An antibody Fv against a REPA_OB_2 domain-containing protein

An isoleucine on a β-strand offers its branched, nonpolar side chain to the antibody at this site, with further strand residues, loops and a short helical stretch nearby. The target is a REPA_OB_2 domain-containing protein from Spiruromorpha, and the sequence may represent just one domain. All structures and outcomes here are computed predictions, and none comes from an assay.

Target sequence: MSGEVVRPTSISQLLPNMKSVNLTFIVLDVGQSRRTPQGHDVRTIRVADPTGSVLMGVWNDVGDKICSGDIWRLRHHGHQLIKL

Starting Fv, numbered sequentially along each chain: VH: QVQLQQSDAELVKPGASVKISCKASGYTGPFHVIHWAKQKPEQGLEWIGYIIFDLGTAKYNEKFKGKATLTADKSSSTAYMQLNSLTSEDSAVYFCKRTGPDHWGQGTTLTVSS VL: DIQMTQSPASLSVSVGETVTITCRASENIHDMLAWYQQKQGKSPQLLVYAASNLADGVPSRFSGSGSGTQYSLKINSLQSEDFGSYYCQHSKNLPLTFGGGTRLEIK

Folding the sequences together gives this model.
Amino acid sequence: MSGEVVRPTSISQLLPNMKSVNLTFIVLDVGQSRRTPQGHDVRTIRVADPTGSVLMGVWNDVGDKICSGDIWRLRHHGHQLIKL
Amino acid sequence: QVQLQQSDAELVKPGASVKISCKASGYTGPFHVIHWAKQKPEQGLEWIGYIIFDLGTAKYNEKFKGKATLTADKSSSTAYMQLNSLTSEDSAVYFCKRTGPDHWGQGTTLTVSS
Amino acid sequence: DIQMTQSPASLSVSVGETVTITCRASENIHDMLAWYQQKQGKSPQLLVYAASNLADGVPSRFSGSGSGTQYSLKINSLQSEDFGSYYCQHSKNLPLTFGGGTRLEIK
């Protein structure tokens, strides 16, 4: 047993309700921001890696700093989004 | 460490096409993205577009759609920009560049002359 | 497209002076702004990213500031190697528009 290892995740390996995600992706398209009834801003982005692409929702002021061509990493149930 | 080596200066006639190369070495990131920019003498810079080596996907400044075509050859680590239907307005220095970390090629001077 | 208005277009200054160059974006760019230095006959080099972060190896006499639509590059105690052209560029969305540039010359 090699201890606590966070496995890299590819887009093709994404499953519903995954608890641990270590996804590195590039942003292809950034949708328009919209306001939710709860008062949050959300936008849909299209992201890709060599295994595929997926739509991703991003929330609030993080979404203001995402541009096409940017490389990001998503960790910890999708709670930690880091620009590379 | 990271180096971007561009092809030599070009002198071409109006109406021709040209293909400028940008060879990358020393790359160590998860994705390889090359941007292109145009600089006319004594003028500012214009962003042309980018290409992602890993995916072959390119995005363009609308001003350059139809003028510029971006491609990449992963096996040689070389990005290409083809410029079509050349006019004197296309005479400029063209730069390739990557981000993370930021590195620029040395520039390729294109002269379009009758 | 987001327009970047850079001023002044040129400056003539002496070594040791303090210089401020400004860029105004036509809409909020959320600190997604870079500053580049280009010496004559050379490629641009990154000075500042994300409005205020110095790139590696850039002297501390350079600083970036601003937010929203207004951003500045400041050079304290100008050195002889600082003469050249300066450009801002936003990275908020495509196209990644540059400012018109500022040529910094010896007085």

That isoleucine is target Ile26. Heavy-chain Ile52 rests against it, as does heavy-chain Phe31, which also covers target Thr24, Phe25, Asp49, Pro50 and Ile71. Heavy-chain Tyr50 and light-chain Leu94 meet at target Ser68, heavy-chain Lys59 pairs with target Asp29, and light-chain CDR-L1 lies along the helical Asp64 and Lys65 of the target. The starting Fv serves as the current lead until a design improves on it.

The first design combines heavy-chain L55K/light-chain L94N, and predicted affinity decreases sharply. Leu55 in CDR-H2 only grazes target Ile26, Ala48, Asp49 and Pro50, while Leu94 in CDR-L3 lies against target Ser68. With both leucines replaced by polar residues, no reliable binding mode emerges. Lost nonpolar contact is a plausible cause, but the two effects cannot be separated.

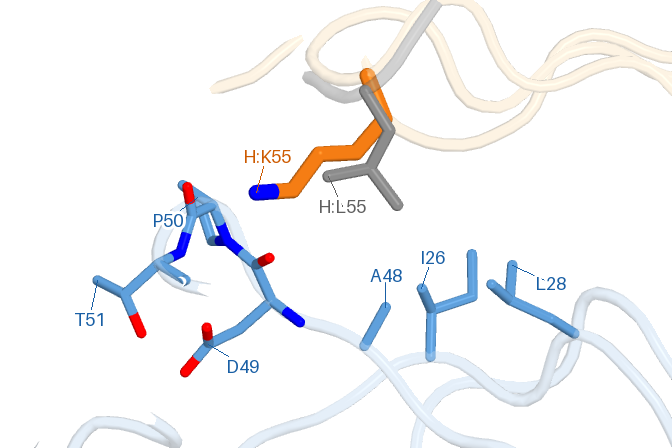
Heavy-chain L55K, laid onto the earlier pose near target Ile26, Asp49 and Pro50, with the old side chain gray, the new one orange and target residues blue. These views use one predicted model apiece and draw its polar contacts as dashes; some don't hold up in repeat predictions, and the text doesn't count them.

Heavy-chain P30Y/F31N also brings a large decrease in predicted affinity. In the current lead, these CDR-H1 neighbors both touch target Thr24, and the Phe31 ring spreads across the patch around Ile26. The variant cannot be placed with confidence. A small amide is probably a poor replacement for that ring, although exchanging the rigid proline may also disturb the loop.

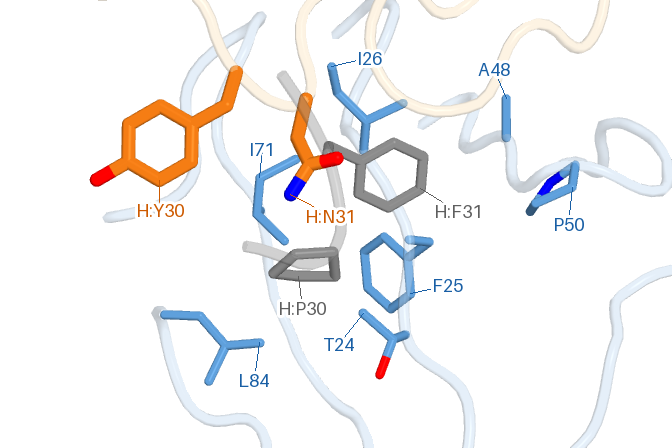
Heavy-chain P30Y/F31N beside target Thr24, Phe25, Ile26, Pro50 and Ile71.

With heavy-chain Y50Q alone, predicted affinity decreases steeply. Tyr50 in CDR-H2 lies over target Ser68 and Gly69, hydrogen bonding to the serine and to the glycine backbone. Glutamine can form hydrogen bonds too, yet the complex has no dependable pose. This suggests that the loop needs polar partners held in position by a flat, rigid side chain.

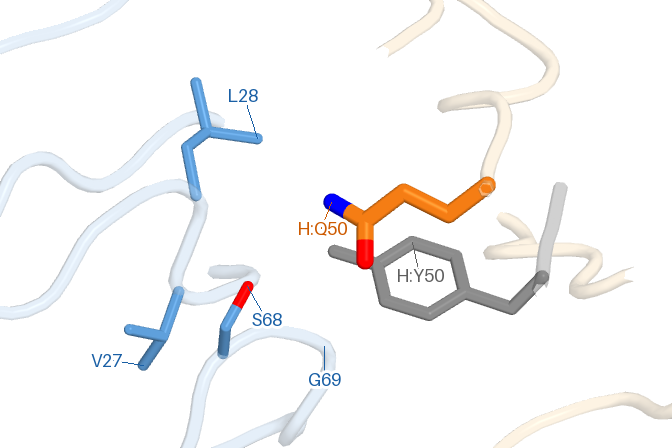
Heavy-chain Y50Q near target Ser68 and Gly69.

The heavy-chain pair F31W/Y50R decreases predicted affinity. Trp31 keeps much of the old patch and hydrogen bonds to the backbone of target Asp49, but leaves Thr24 and Phe25. Arg50 bonds to the backbone of target Ser68 without reproducing the tyrosine's contacts with Gly69. The binder shifts, and heavy-chain Lys59 loses its salt bridge to target Asp29. The new contacts apparently fail to make up for those lost.

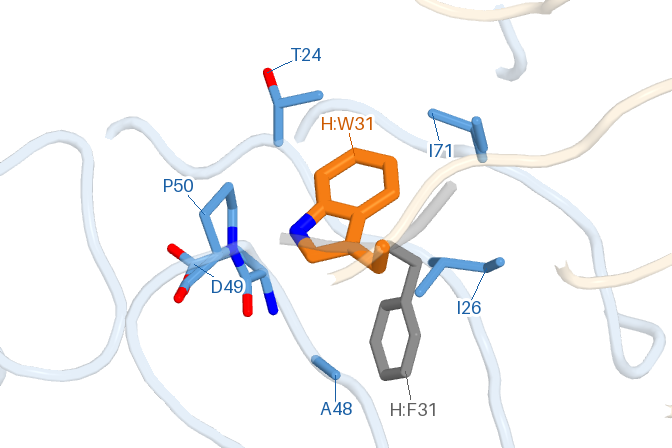
Heavy-chain F31W near target Ile26, Asp49, Pro50 and Ile71, with the old binder laid onto the new pose.

For heavy-chain P30K/Y50W, the decrease in predicted affinity is large. No trustworthy pose remains to replace the contact of Pro30 with target Thr24 or those of Tyr50 with Ser68 and Gly69. Tryptophan is aromatic but bulkier than tyrosine and lacks its hydroxyl, so it may fit poorly. The lysine could equally be responsible.

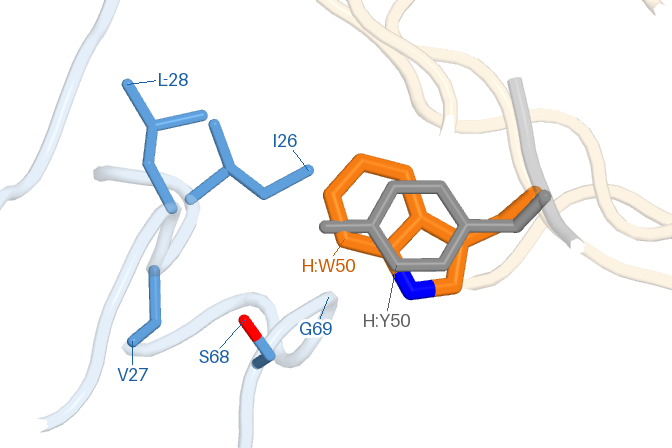
Heavy-chain Y50W near target Val27, Leu28, Ser68 and Gly69.

Light-chain M32N increases predicted affinity. Met32 in CDR-L1 leans on target Lys65, whereas the shorter Asn32 hydrogen bonds to the backbone of target Asp64. Light-chain His30 also gains a backbone hydrogen bond with Lys65. The loop seems to sit better against the helical stretch, and this design becomes the current lead.

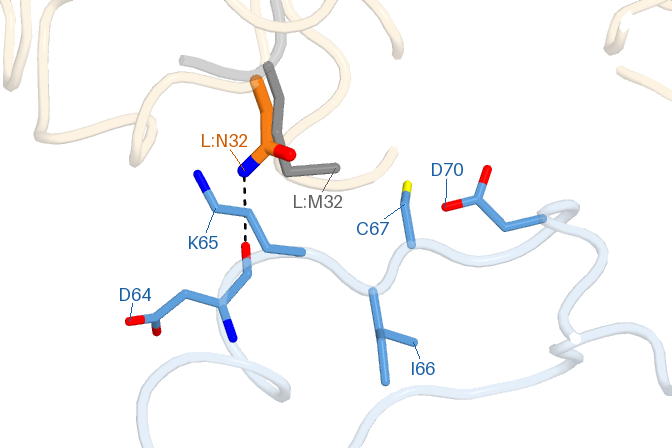
Light-chain M32N beside target Asp64, Lys65 and Cys67.

Predicted affinity decreases with heavy-chain V33G. Val33 in CDR-H1 lightly brushes target Ile26, Gly69 and Ile71, and glycine makes no lasting contact. Heavy-chain Thr99 now reaches Ile71, but the bond from light-chain His30 to target Lys65 disappears. The valine may fill space or steady its loop more than its slight contacts imply.

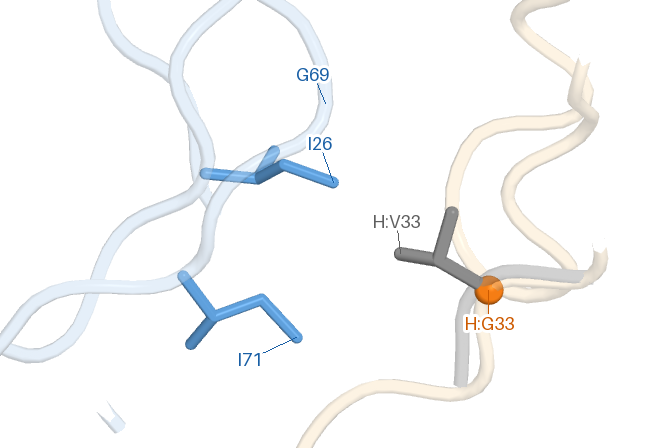
Heavy-chain V33G near target Ile26, Gly69 and Ile71.

Heavy-chain T57I/light-chain N32E leaves predicted affinity essentially unchanged. Ile57 in CDR-H2 settles against target Leu28, which threonine scarcely reaches. Glu32 exchanges the hydrogen bond to the Asp64 backbone for salt bridges with target Lys65 and Lys83. Exposed charges are already well solvated, so pairing them may yield little, or the substitutions may offset each other. This design is not carried forward.

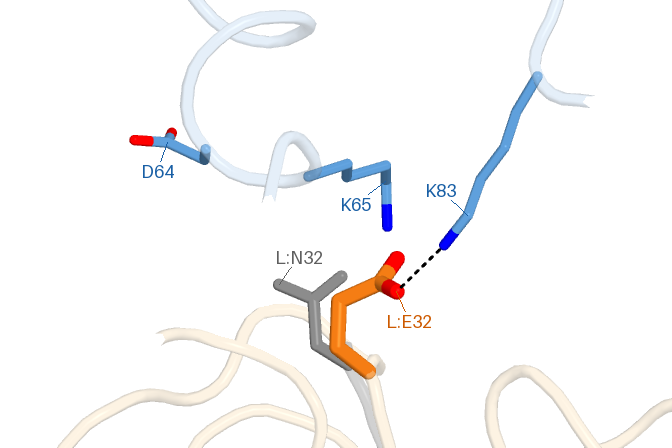
Light-chain N32E with target Asp64, Lys65 and Lys83.

Heavy-chain F53I/T57I gives an increase in predicted affinity. Ile57 again meets target Leu28, a natural partner for an aliphatic side chain, and heavy-chain Leu55 now rests on target Pro50. Position 53 has no stable target contact as either phenylalanine or isoleucine, though it could influence the shape of CDR-H2. Neither substitution is tested alone, so the gain belongs to the pair. Both join light-chain Asn32 in the current lead.

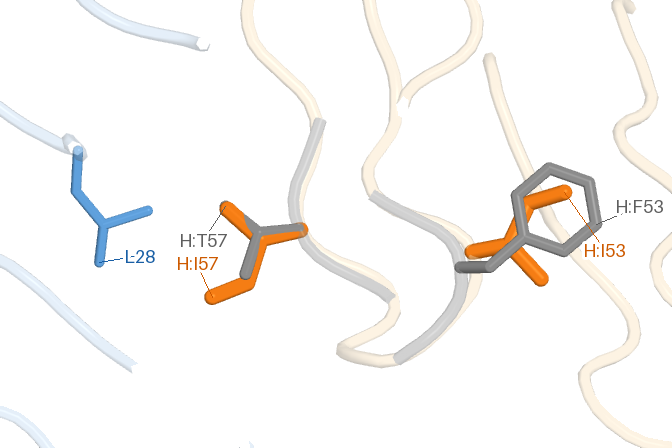
Heavy-chain F53I/T57I, shown with target Leu28.

When heavy-chain K59D is introduced, predicted affinity decreases greatly. The salt bridge from Lys59 to target Asp29 is gone, and Asp59 finds no steady partner. Heavy-chain Tyr50 also loses its hydrogen bond to target Ser68. Reversing the charge probably turns attraction into repulsion and unsettles the neighboring contacts.

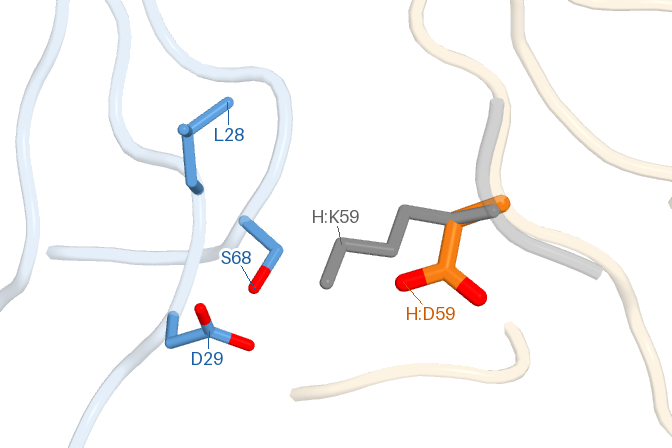
Heavy-chain K59D near target Leu28, Asp29 and Ser68.

Light-chain H30K makes no appreciable difference to predicted affinity. Lysine stays against target Asp64 and forms a salt bridge with it, but the backbone hydrogen bond to Lys65 is lost. The exchange appears roughly even, and the current lead keeps His30.

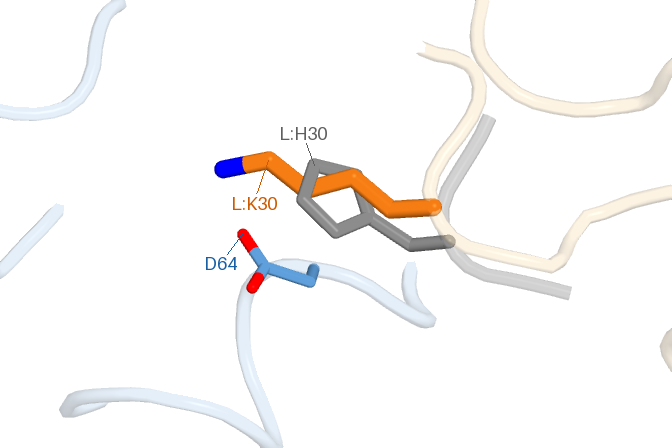
Light-chain H30K beside target Asp64.

Heavy-chain F31L/I57E produces a marked decrease in predicted affinity. Leu31 retains target Ile26, Asp49 and Pro50 but falls short of Thr24, Phe25 and Ile71. Glu57 gives up the contact with target Leu28, whose hydrocarbon side chain offers nothing to a carboxylate. Nonpolar contact shrinks in both places, and either loss could dominate.

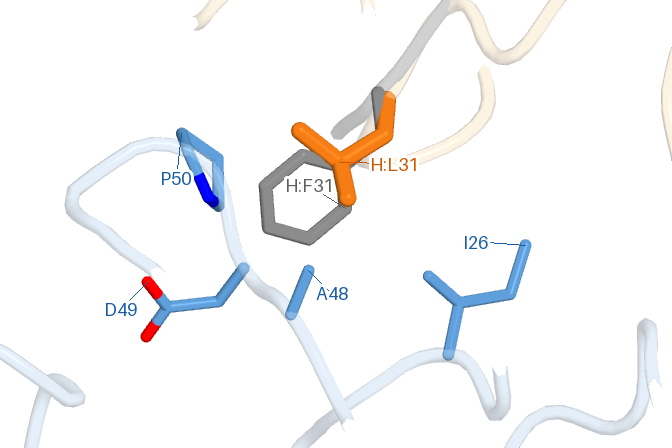
Heavy-chain F31L near target Ile26, Asp49 and Pro50, with the old binder laid onto the new pose.

After light-chain N32I, predicted affinity holds about level. Isoleucine gives up the hydrogen bond to the backbone of target Asp64 and nestles against Lys65 and Cys67. That bond is evidently replaceable. Since the longer methionine fares worse than asparagine, fit may matter more here than polarity. Asn32 stays in the current lead.

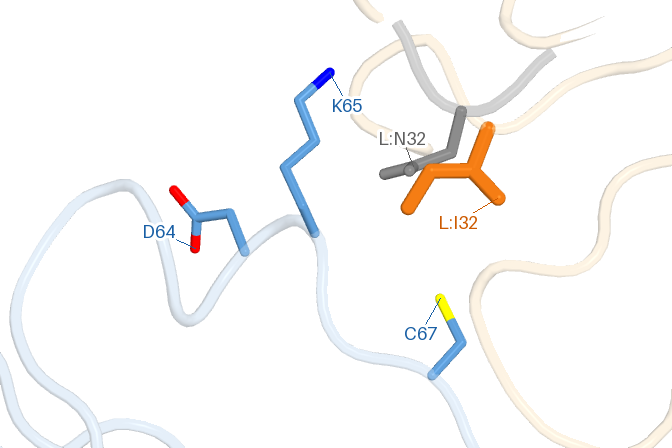
Light-chain N32I among target Asp64, Lys65 and Cys67.

Light-chain N93L decreases predicted affinity. Asn93 in CDR-L3 makes only glancing contact with target Cys67, and leucine makes none that persists. Light-chain Asp31 gains a salt bridge to target Lys65, while light-chain Lys92 approaches the similarly charged target Arg43. That approach also occurs with N32I at no evident cost, so the contacts do not clearly explain this result.

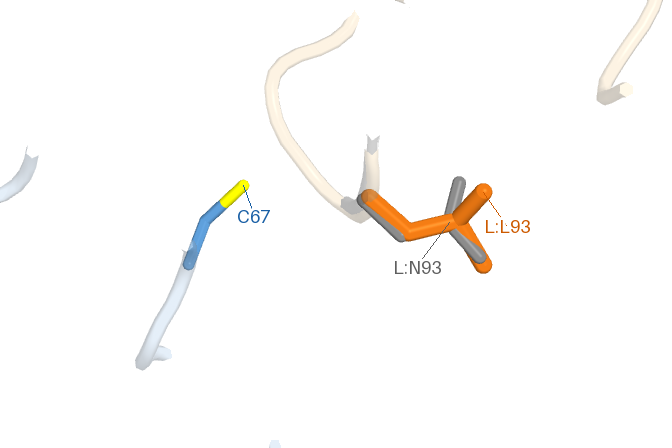
Light-chain N93L near target Cys67.

With light-chain L94S, predicted affinity decreases by a wide margin. Leu94 covers target Ser68, which the small serine no longer reliably reaches, and heavy-chain Val33 loses its contact with target Ile71. The leucine probably supplies a close-fitting nonpolar surface over this polar loop. Its removal could likewise account for the earlier L55K/L94N result.

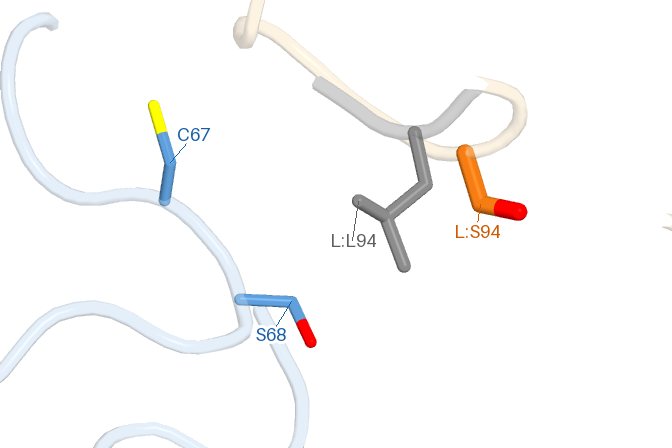
Light-chain L94S near target Cys67 and Ser68.

The best design overall carries heavy-chain F53I/T57I and light-chain M32N. Its predicted affinity is far higher than that of the starting Fv, and its interface is modelled with confidence.

Final Fv: VH: QVQLQQSDAELVKPGASVKISCKASGYTGPFHVIHWAKQKPEQGLEWIGYIIIDLGIAKYNEKFKGKATLTADKSSSTAYMQLNSLTSEDSAVYFCKRTGPDHWGQGTTLTVSS VL: DIQMTQSPASLSVSVGETVTITCRASENIHDNLAWYQQKQGKSPQLLVYAASNLADGVPSRFSGSGSGTQYSLKINSLQSEDFGSYYCQHSKNLPLTFGGGTRLEIK

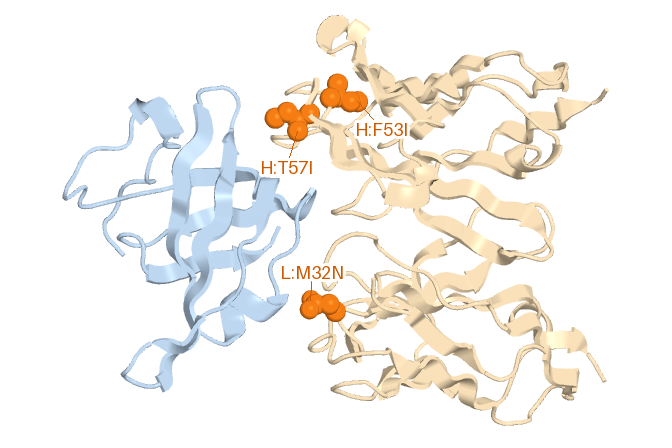
The final complex, with the target pale blue, the binder pale orange and side chains that differ from the start as orange spheres.

The predictions favor nonpolar cover over the target's strands, with heavy-chain Phe31, Val33 and Ile52 around Ile26, heavy-chain Leu55 at Pro50 and heavy-chain Ile57 at Leu28. The evidence for phenylalanine at 31, leucine at 55 and isoleucine at 57 comes only from paired substitutions. Single substitutions give firmer support to heavy-chain Tyr50 as a hydrogen-bonding ring over target Ser68 and Gly69, light-chain Leu94 as a bulky nonpolar partner for Ser68, and heavy-chain Lys59 as a positive charge facing Asp29.

The target's helical edge is more permissive, accepting asparagine or isoleucine at light-chain 32 and histidine or lysine at light-chain 30, and added salt bridges there bring no clear predicted gain. The changes to avoid are an acid opposite target Asp29, loss of the tyrosine or leucine at target Ser68, and replacement of lightly engaged residues, such as heavy-chain Val33 by glycine or light-chain Asn93 by leucine.